Engineer: The target is a rhodanese-like protein from Crocosphaera watsonii, with this sequence: MNQFQSPPVISVEELGIRLDQDPDGLQLIDVREPQEVEIAYIEGFEVLSLSKFEQWSREIAQNFDPHKETLVLCHHGMRSEQMCLWLLNNGFTNVKNITGGIAAYSAKVDRRIPQY

The starting minibinder is: DLEEFKKLEESLSEEFRKIFGYKPYPFQIIYIIKKALSLVEEARKKGEKVKVDLKSIREEALKYIEKMKQ

Co-folded model of the target and the binder:
């Protein structure tokens, strides 16, 4: 019986700490469109734009470890929430949505990243 | 009614396409409808005068799609 549930989350403050400590221990996915990435970007994220989901989703298990901690980013946390739920339903076991997205990260953690 | 549900799904997909420039994948539309239902049910639980029906779900889903573009 399916019941709507929100995925696990991580705050942008905690993301900042994790990136300073051991980014190699994380799978970092940014689902924003290329035009957004040209404006603002967090170093270390692999861009898997949702508009191109059909292209990259077929190979996701080849390119990512489904059991490694996976953090998903978008602009404000709404698109990445959708992707987190898809990942959890498709074999990923350790997925978190970055609350507030790159907008919150820019405002609270790294002001060098542009707002848009 | 299965036909009415399909019309809801098609209507939301077209609005998504107008806003985002691509036809949404099934998981996206299913998520949006489930999220809208959850929001309508939560509003009713908080005492708001709202019916849990396809019309209310559609209205809430359209609001959600608009928020996603921000």
């Amino acid at each position: 019986m399916n019941q709507f549930q929100s995925p696990p989350v991580i705050s942008v403050e905690e993301l900042g700490i994790r990136l300073d400590q051991d980014p190699d221990g994380l799978q970092l996915i940014d689902v924003r469109e290329p035009q957004e990435v040209e404006i603002a970007y967090i170093e270390g994220f692999e861009v898997l734009s949702l508009s191109k989901f059909e292209q990259w989703s077929r190979e996701i298990a080849q390119n990512f470890d489904p059991h490694k901690e996976t953090l998903v980013l978008c602009h404000h946390g709404m698109r990445s929430e959708q992707m987190c739920l898809w990942l959890l339903n498709n074999g990923f076991t350790n997925v978190k949505n970055i609350t507030g997205g790159i907008a919150a990260y820019s405002a609270k953690v790294d002001r060098r990243i542009p707002q848009y | 009614d299965l036909e009415e549900f399909k019309k809801l799904e098609e209507s939301l997909s077209e609005e998504f396409r107008k806003i985002f420039g691509y036809k949404p994948y099934p998981f996206q539309i299913i998520y949006i409808i489930k999220k809208a239902l959850s929001l309508v049910e939560e509003a009713r639980k908080k005492g708001e005068k709202v019916k849990v029906d396809l019309k209310s779900i559609r209205e809430e889903a359209l609001k959600y799609i608009e928020k996603m573009k921000q």

Analyst: All the structures and outcomes here come from computation, not laboratory measurement.

Engineer: What happens with Tyr22Gln, Tyr64Val and Met68Tyr in the binder?

Analyst: Together they are predicted to be tolerated, with no clear gain, so the parent sequence stays. In the loop, Gln22 adds a hydrogen bond to the backbone of target Ser51. In helix 3, Tyr68 reaches beyond target Met78 to Arg79 and Gln82, hydrogen-bonding to the latter, but the small Val64 nearly loses Met78. Gains and losses may cancel.

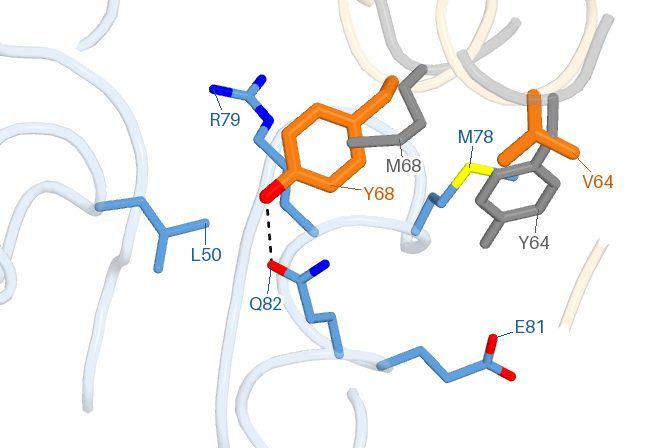
Met68Tyr and Tyr64Val near target Met78, Arg79 and Gln82, with old side chains gray, new ones orange and target residues blue. Dashes in these pictures mark polar contacts in a single prediction; some don't hold up in repeat predictions, and the text doesn't count them.

Engineer: How about Tyr22Phe with Gln28Arg?

Analyst: That variant is far less likely to bind, by the model, and cannot be placed reliably on the target. Tyr22 rested against target Ser51, while Gln28, in helix 2, grazed target Leu50 and Gln82. Arginine could be repelled by target Arg79 nearby, though the lost tyrosine hydroxyl may also matter.

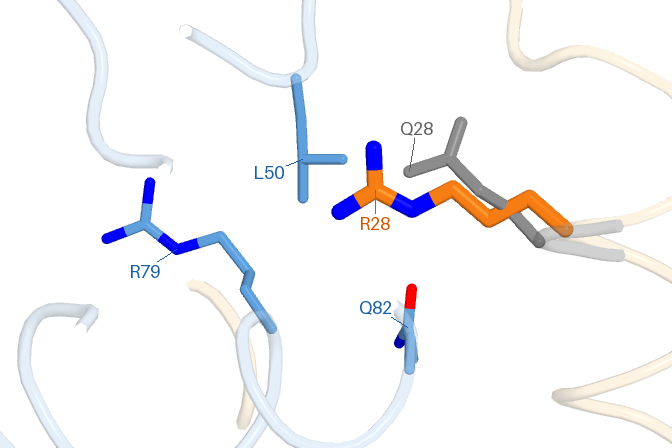
Gln28Arg overlaid on the parent's pose, beside target Leu50, Arg79 and Gln82.

Engineer: And Tyr31Arg with Lys67Val?

Analyst: The pair is expected to hurt badly, leaving no dependable binding geometry. Tyr31, in helix 2, lay against target Phe4, Glu81, Gln82 and Leu85 and hydrogen-bonded to Glu81; Lys67, in helix 3, touched target Met78. Arginine may be a poor substitute for a ring on that partly greasy surface, but either replacement could be responsible.

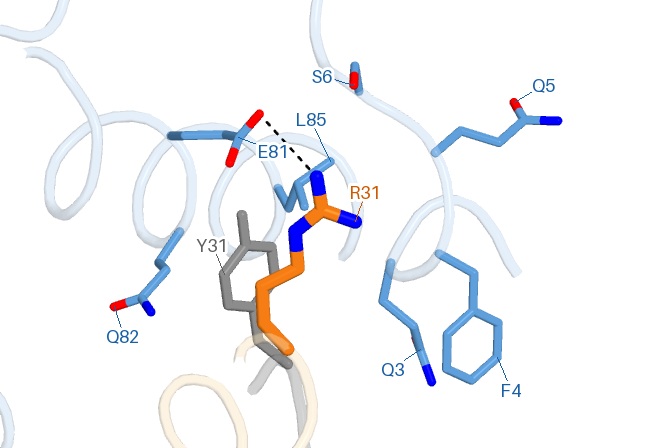
Tyr31Arg with target Phe4, Glu81, Gln82 and Leu85.

Engineer: What does Tyr31Ser do alone?

Analyst: The modelled interaction gets weaker. Serine keeps contact with target Gln82 but gives up Phe4, Leu85 and Glu81, including the hydrogen bond. This suggests the position needs the reach and broad face of tyrosine, which a hydroxyl on a short side chain cannot supply.

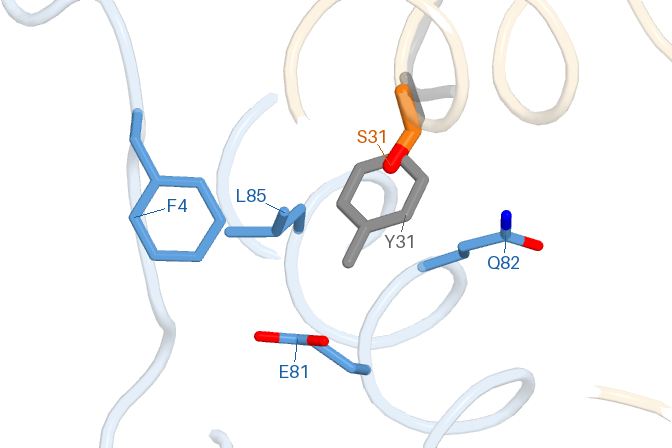
Tyr31Ser with target Phe4, Glu81, Gln82 and Leu85.

Engineer: What about Phe20Met and Lys67Glu?

Analyst: They are predicted to be advantageous, and this variant becomes the parent sequence. Phe20, in helix 1, had no consistent target contact, whereas Met20 brushes target Arg79, which binder Met68 now also meets. Glu67 touches target Met78 just as lysine did. A negative charge might suit the neighborhood of Arg79, but these small contact changes do not establish which replacement helps.

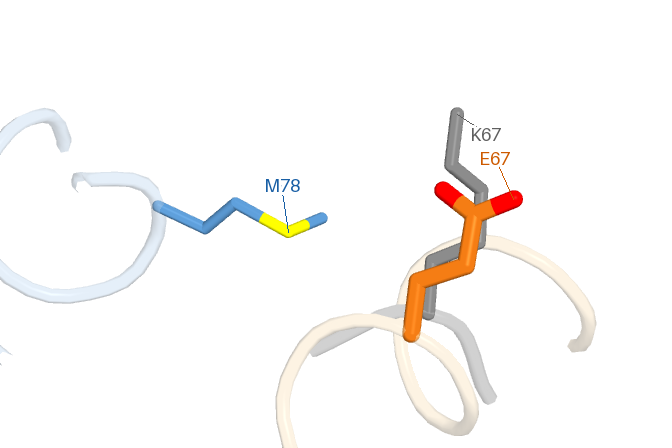
Lys67Glu beside target Met78.

Engineer: From there, what do Gln28Lys and Glu67Gln do?

Analyst: This is expected to be a much weaker binder, with no trustworthy placement. Gln28 lightly touched target Leu50 and Gln82, and Glu67 lay against Met78. Both replacements make the binder more positive, plausibly a poor match for target Arg79, although their effects cannot be separated.

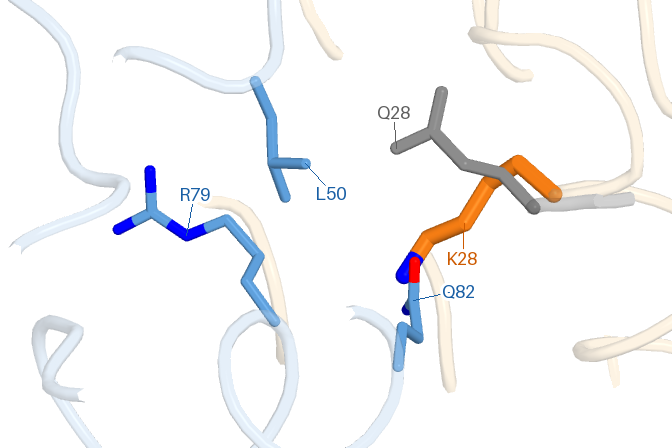
Gln28Lys overlaid on the parent's pose, near target Leu50, Arg79 and Gln82.

Engineer: Suppose we combine Tyr31Leu, Ile32Gln and Met68Ser.

Analyst: The combination is predicted to be very damaging, and the model finds no convincing complex. It removes the Tyr31 ring and its hydrogen bond to target Glu81, makes position 32 polar beside target Gln82, and shortens the side chain that covered target Met78 and Arg79. Helices 2 and 3 may both lose their grip.

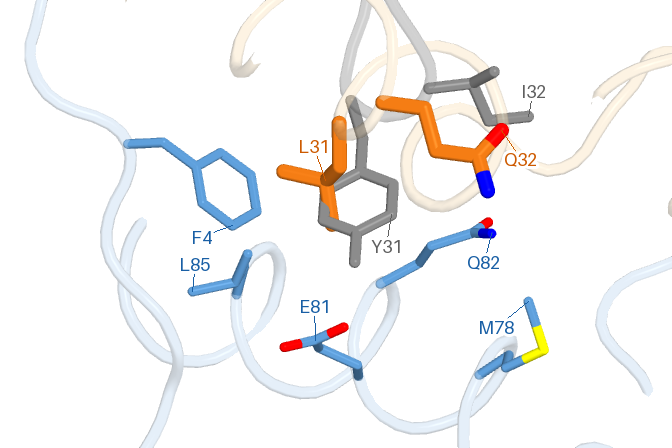
Tyr31Leu and Ile32Gln overlaid on the parent's pose, with target Phe4, Met78, Glu81, Gln82 and Leu85.

Engineer: How do Phe27Leu, Lys35Ser and Glu67Tyr fare?

Analyst: They are expected to hurt. Phe27, in helix 2, nestled among target Phe53, Gln82, Met83 and Trp86; leucine leaves that pocket and only skims target Gln3. Ser35 loses target Phe4, while Tyr67 retains Met78. The binder shifts, gaining a salt bridge from its Lys23 to target Glu54 but losing the hydrogen bond from its Tyr31 to Glu81. Losing the aromatic anchor is a likely contributor, though it is not isolated.

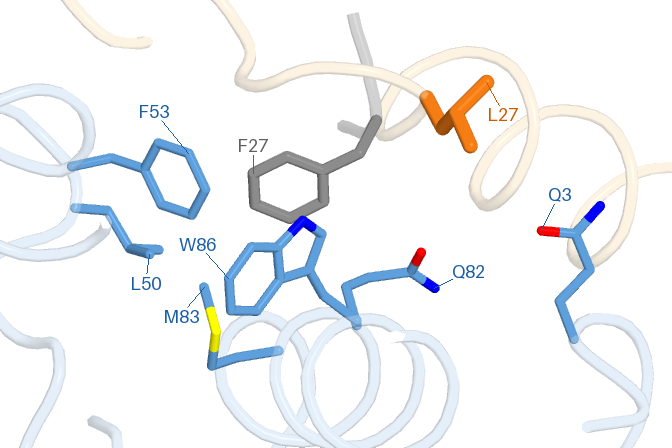
Phe27Leu with target Gln3, Phe53, Gln82, Met83 and Trp86.

Engineer: What about Met68Glu by itself?

Analyst: The modelled interaction gets stronger, and Glu68 joins the parent sequence. Methionine simply leaned on target Met78 and Arg79. Glutamate keeps those contacts, forms a salt bridge with Arg79, and hydrogen-bonds to the target backbone at His75, His76, Gly77 and Met78. Rhodanese folds commonly cradle an anion in such a loop, where backbone NH groups can surround a negative charge. That fit apparently outweighs binder Tyr31 losing target Phe4 and its bond to Glu81.

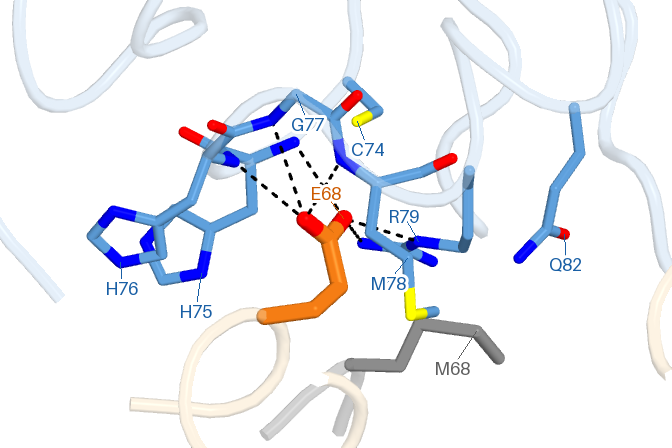
Met68Glu at the target segment from Cys74 to Arg79.

Engineer: And Phe5His with Gln28His?

Analyst: By the model, that variant is much less likely to bind. Position 5, in helix 1, has no stable target contact either way. In this parent, Gln28 touches target Leu50 and hydrogen-bonds to Gln82; histidine keeps only a contact with Gln82. The binder shifts, and its Met20 leaves target Arg79. The rigid ring may fit poorly, though His5 could also disturb the binder's fold.

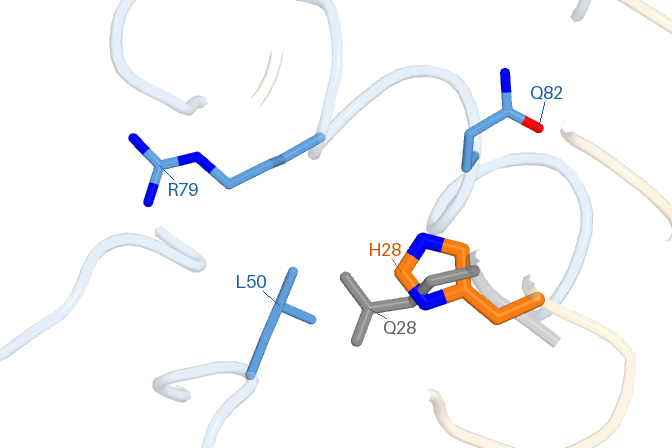
Gln28His with target Leu50, Arg79 and Gln82.

Engineer: What comes of Tyr25Ala, Ile32Leu and Leu62Ile?

Analyst: These are expected to help, and all are carried into the parent sequence. In the loop, Ala25 keeps target Phe53 but gives up tyrosine's contact and backbone hydrogen bond with Glu54. Leu32 touches target Met78 and Gln82 more lightly than isoleucine did, and position 62, in helix 3, stays off the interface. Those changes do not explain a gain. Helix 2 may seat better, since binder Phe27 now reaches target Leu50 and the backbone of binder Gln28 bonds to Gln82.

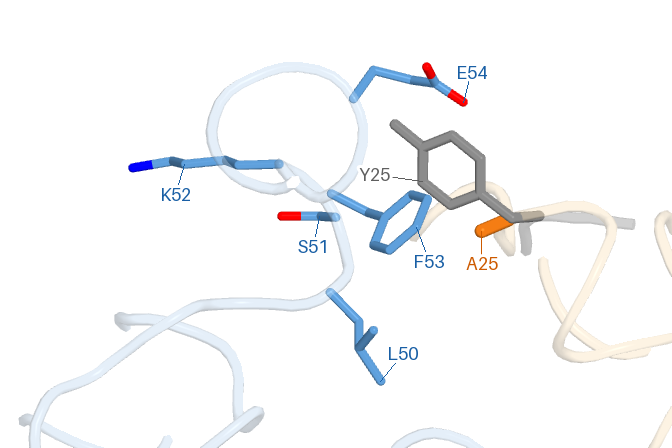
Tyr25Ala beside target Phe53 and Glu54.

Engineer: What does Glu68Asn do?

Analyst: The modelled interaction gets much weaker. Asparagine retains only a contact with target Met78, losing the hydrogen bonds to the loop backbone and the salt bridge to Arg79. Binder Lys35 also loses its salt bridge to target Glu81. Polarity alone seems insufficient: asparagine is shorter than glutamate and uncharged.

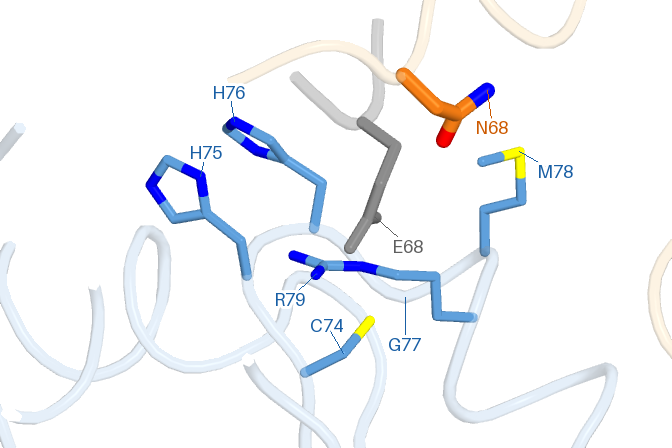
Glu68Asn with the target segment from Cys74 to Arg79.

Engineer: And Leu32Ile together with Glu68Met?

Analyst: Restoring those starting residues is expected to give a weaker binder. Ile32 grazes target Gln82 and no longer Met78. Met68 lies against target Met78, Arg79 and Gln82 but forms neither the loop hydrogen bonds nor the salt bridge. That fits the earlier comparison at position 68, although Ile32 may contribute.

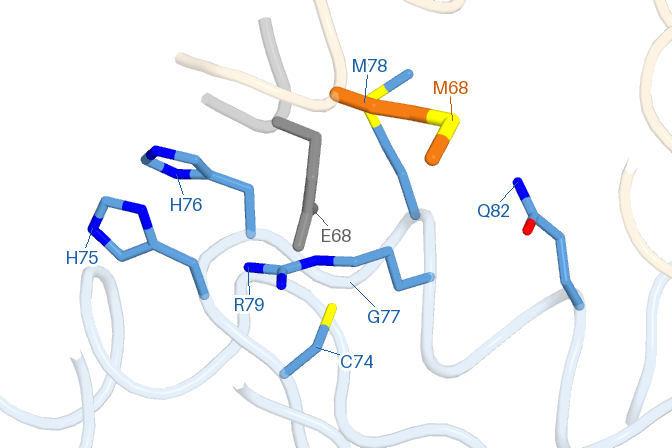
Glu68Met with target His75 through Arg79 and Gln82.

Engineer: How about Phe16Leu, Gln28Leu and Glu41Ala?

Analyst: They are predicted to be severely damaging, and the binder's placement becomes uncertain. Phe16, in helix 1, only brushed target Met78, and Glu41, in helix 2, had no lasting target contact. Leucine cannot reproduce Gln28's side-chain hydrogen bond to target Gln82, which makes it a suspect, but the other replacements could affect the binder's own structure.

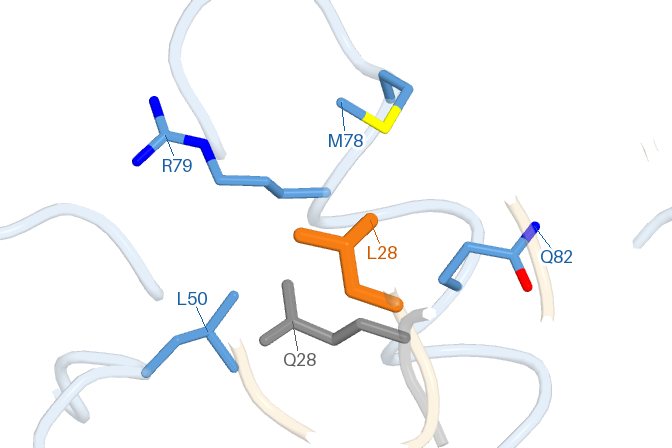
Gln28Leu with target Leu50, Met78, Arg79 and Gln82.

Engineer: What happens with Lys35Gly?

Analyst: It is predicted to be tolerated, with little change, so the parent sequence keeps lysine. Lys35, in helix 2, rests on target Phe4 and forms a salt bridge with Glu81; glycine keeps just a faint touch on Phe4, while binder Phe16 settles closer to target Met78. The salt bridge appears dispensable, perhaps because water competes for such charges.

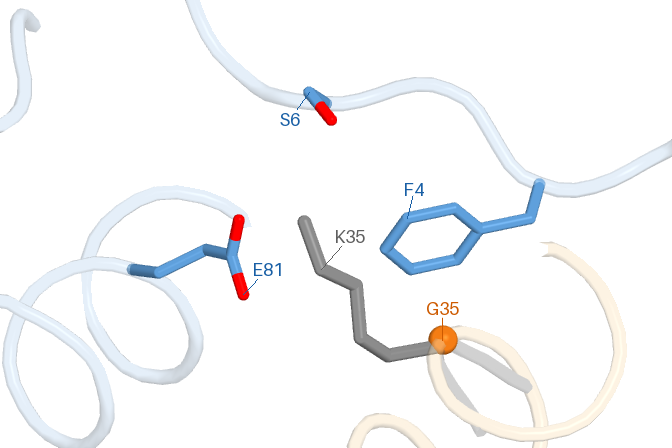
Lys35Gly near target Phe4, Ser6 and Glu81.

Engineer: And Gln28Ile with Lys34Arg?

Analyst: The pair is expected to hurt greatly. Arg34, in helix 2, touches target Phe4 as lysine did. Ile28 stays against target Gln82 but loses the hydrogen bonds to it and the contact with Leu50. Binder Phe27 also loses Leu50, and binder Tyr22 loses a hydrogen bond to target Arg79. The contacts point toward position 28, without isolating it.

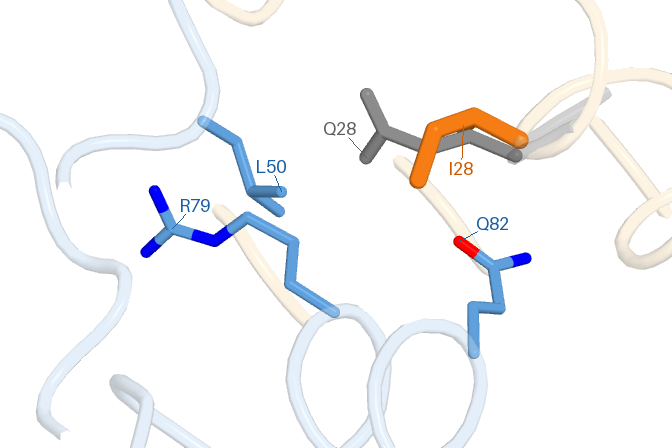
Gln28Ile with target Leu50, Arg79 and Gln82.

Engineer: Which design is best overall?

Analyst: The one carrying Phe20Met, Tyr25Ala, Ile32Leu, Leu62Ile, Lys67Glu and Met68Glu. It is expected to be a much stronger binder than the start, with a confidently modelled interface. Its sequence is: DLEEFKKLEESLSEEFRKIMGYKPAPFQIIYLIKKALSLVEEARKKGEKVKVDLKSIREEAIKYIEEEKQ

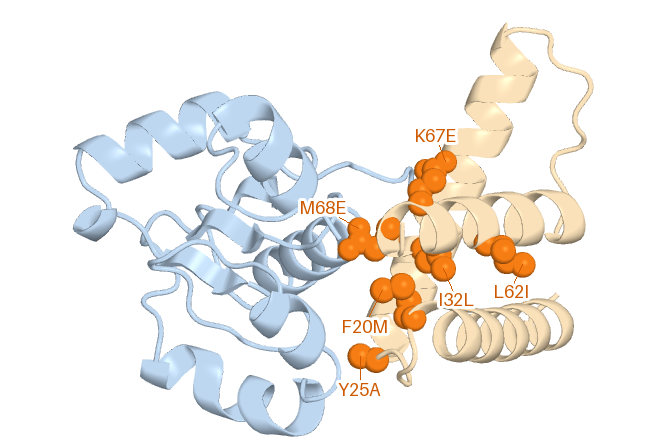
The whole final complex, with the target pale blue, the binder pale orange and side chains that differ from the start as orange spheres.

Engineer: So what does this target want from a binder?

Analyst: The predictions most clearly favor glutamate at binder position 68, long enough to reach the target's His75 to Met78 backbone and charged to pair with Arg79. Along helix 2, they favor an aromatic Phe27 against target Leu50, Phe53, Met83 and Trp86, and a large Tyr31, which in the best design covers target Leu85 and hydrogen-bonds to Asn89. Gln28 appears to suit target Gln82 as a neutral hydrogen-bonding partner: every variant replacing it is predicted to be far weaker, though each carries other replacements too.

Binder Tyr22 and Tyr64 add hydrogen bonds to target Arg79 and Glu81, respectively, while positions 25 and 35 can be small. The predictions argue against shrinking the side chains at 27 or 31, removing the charge at 68, and, more tentatively, adding positive charge near target Arg79.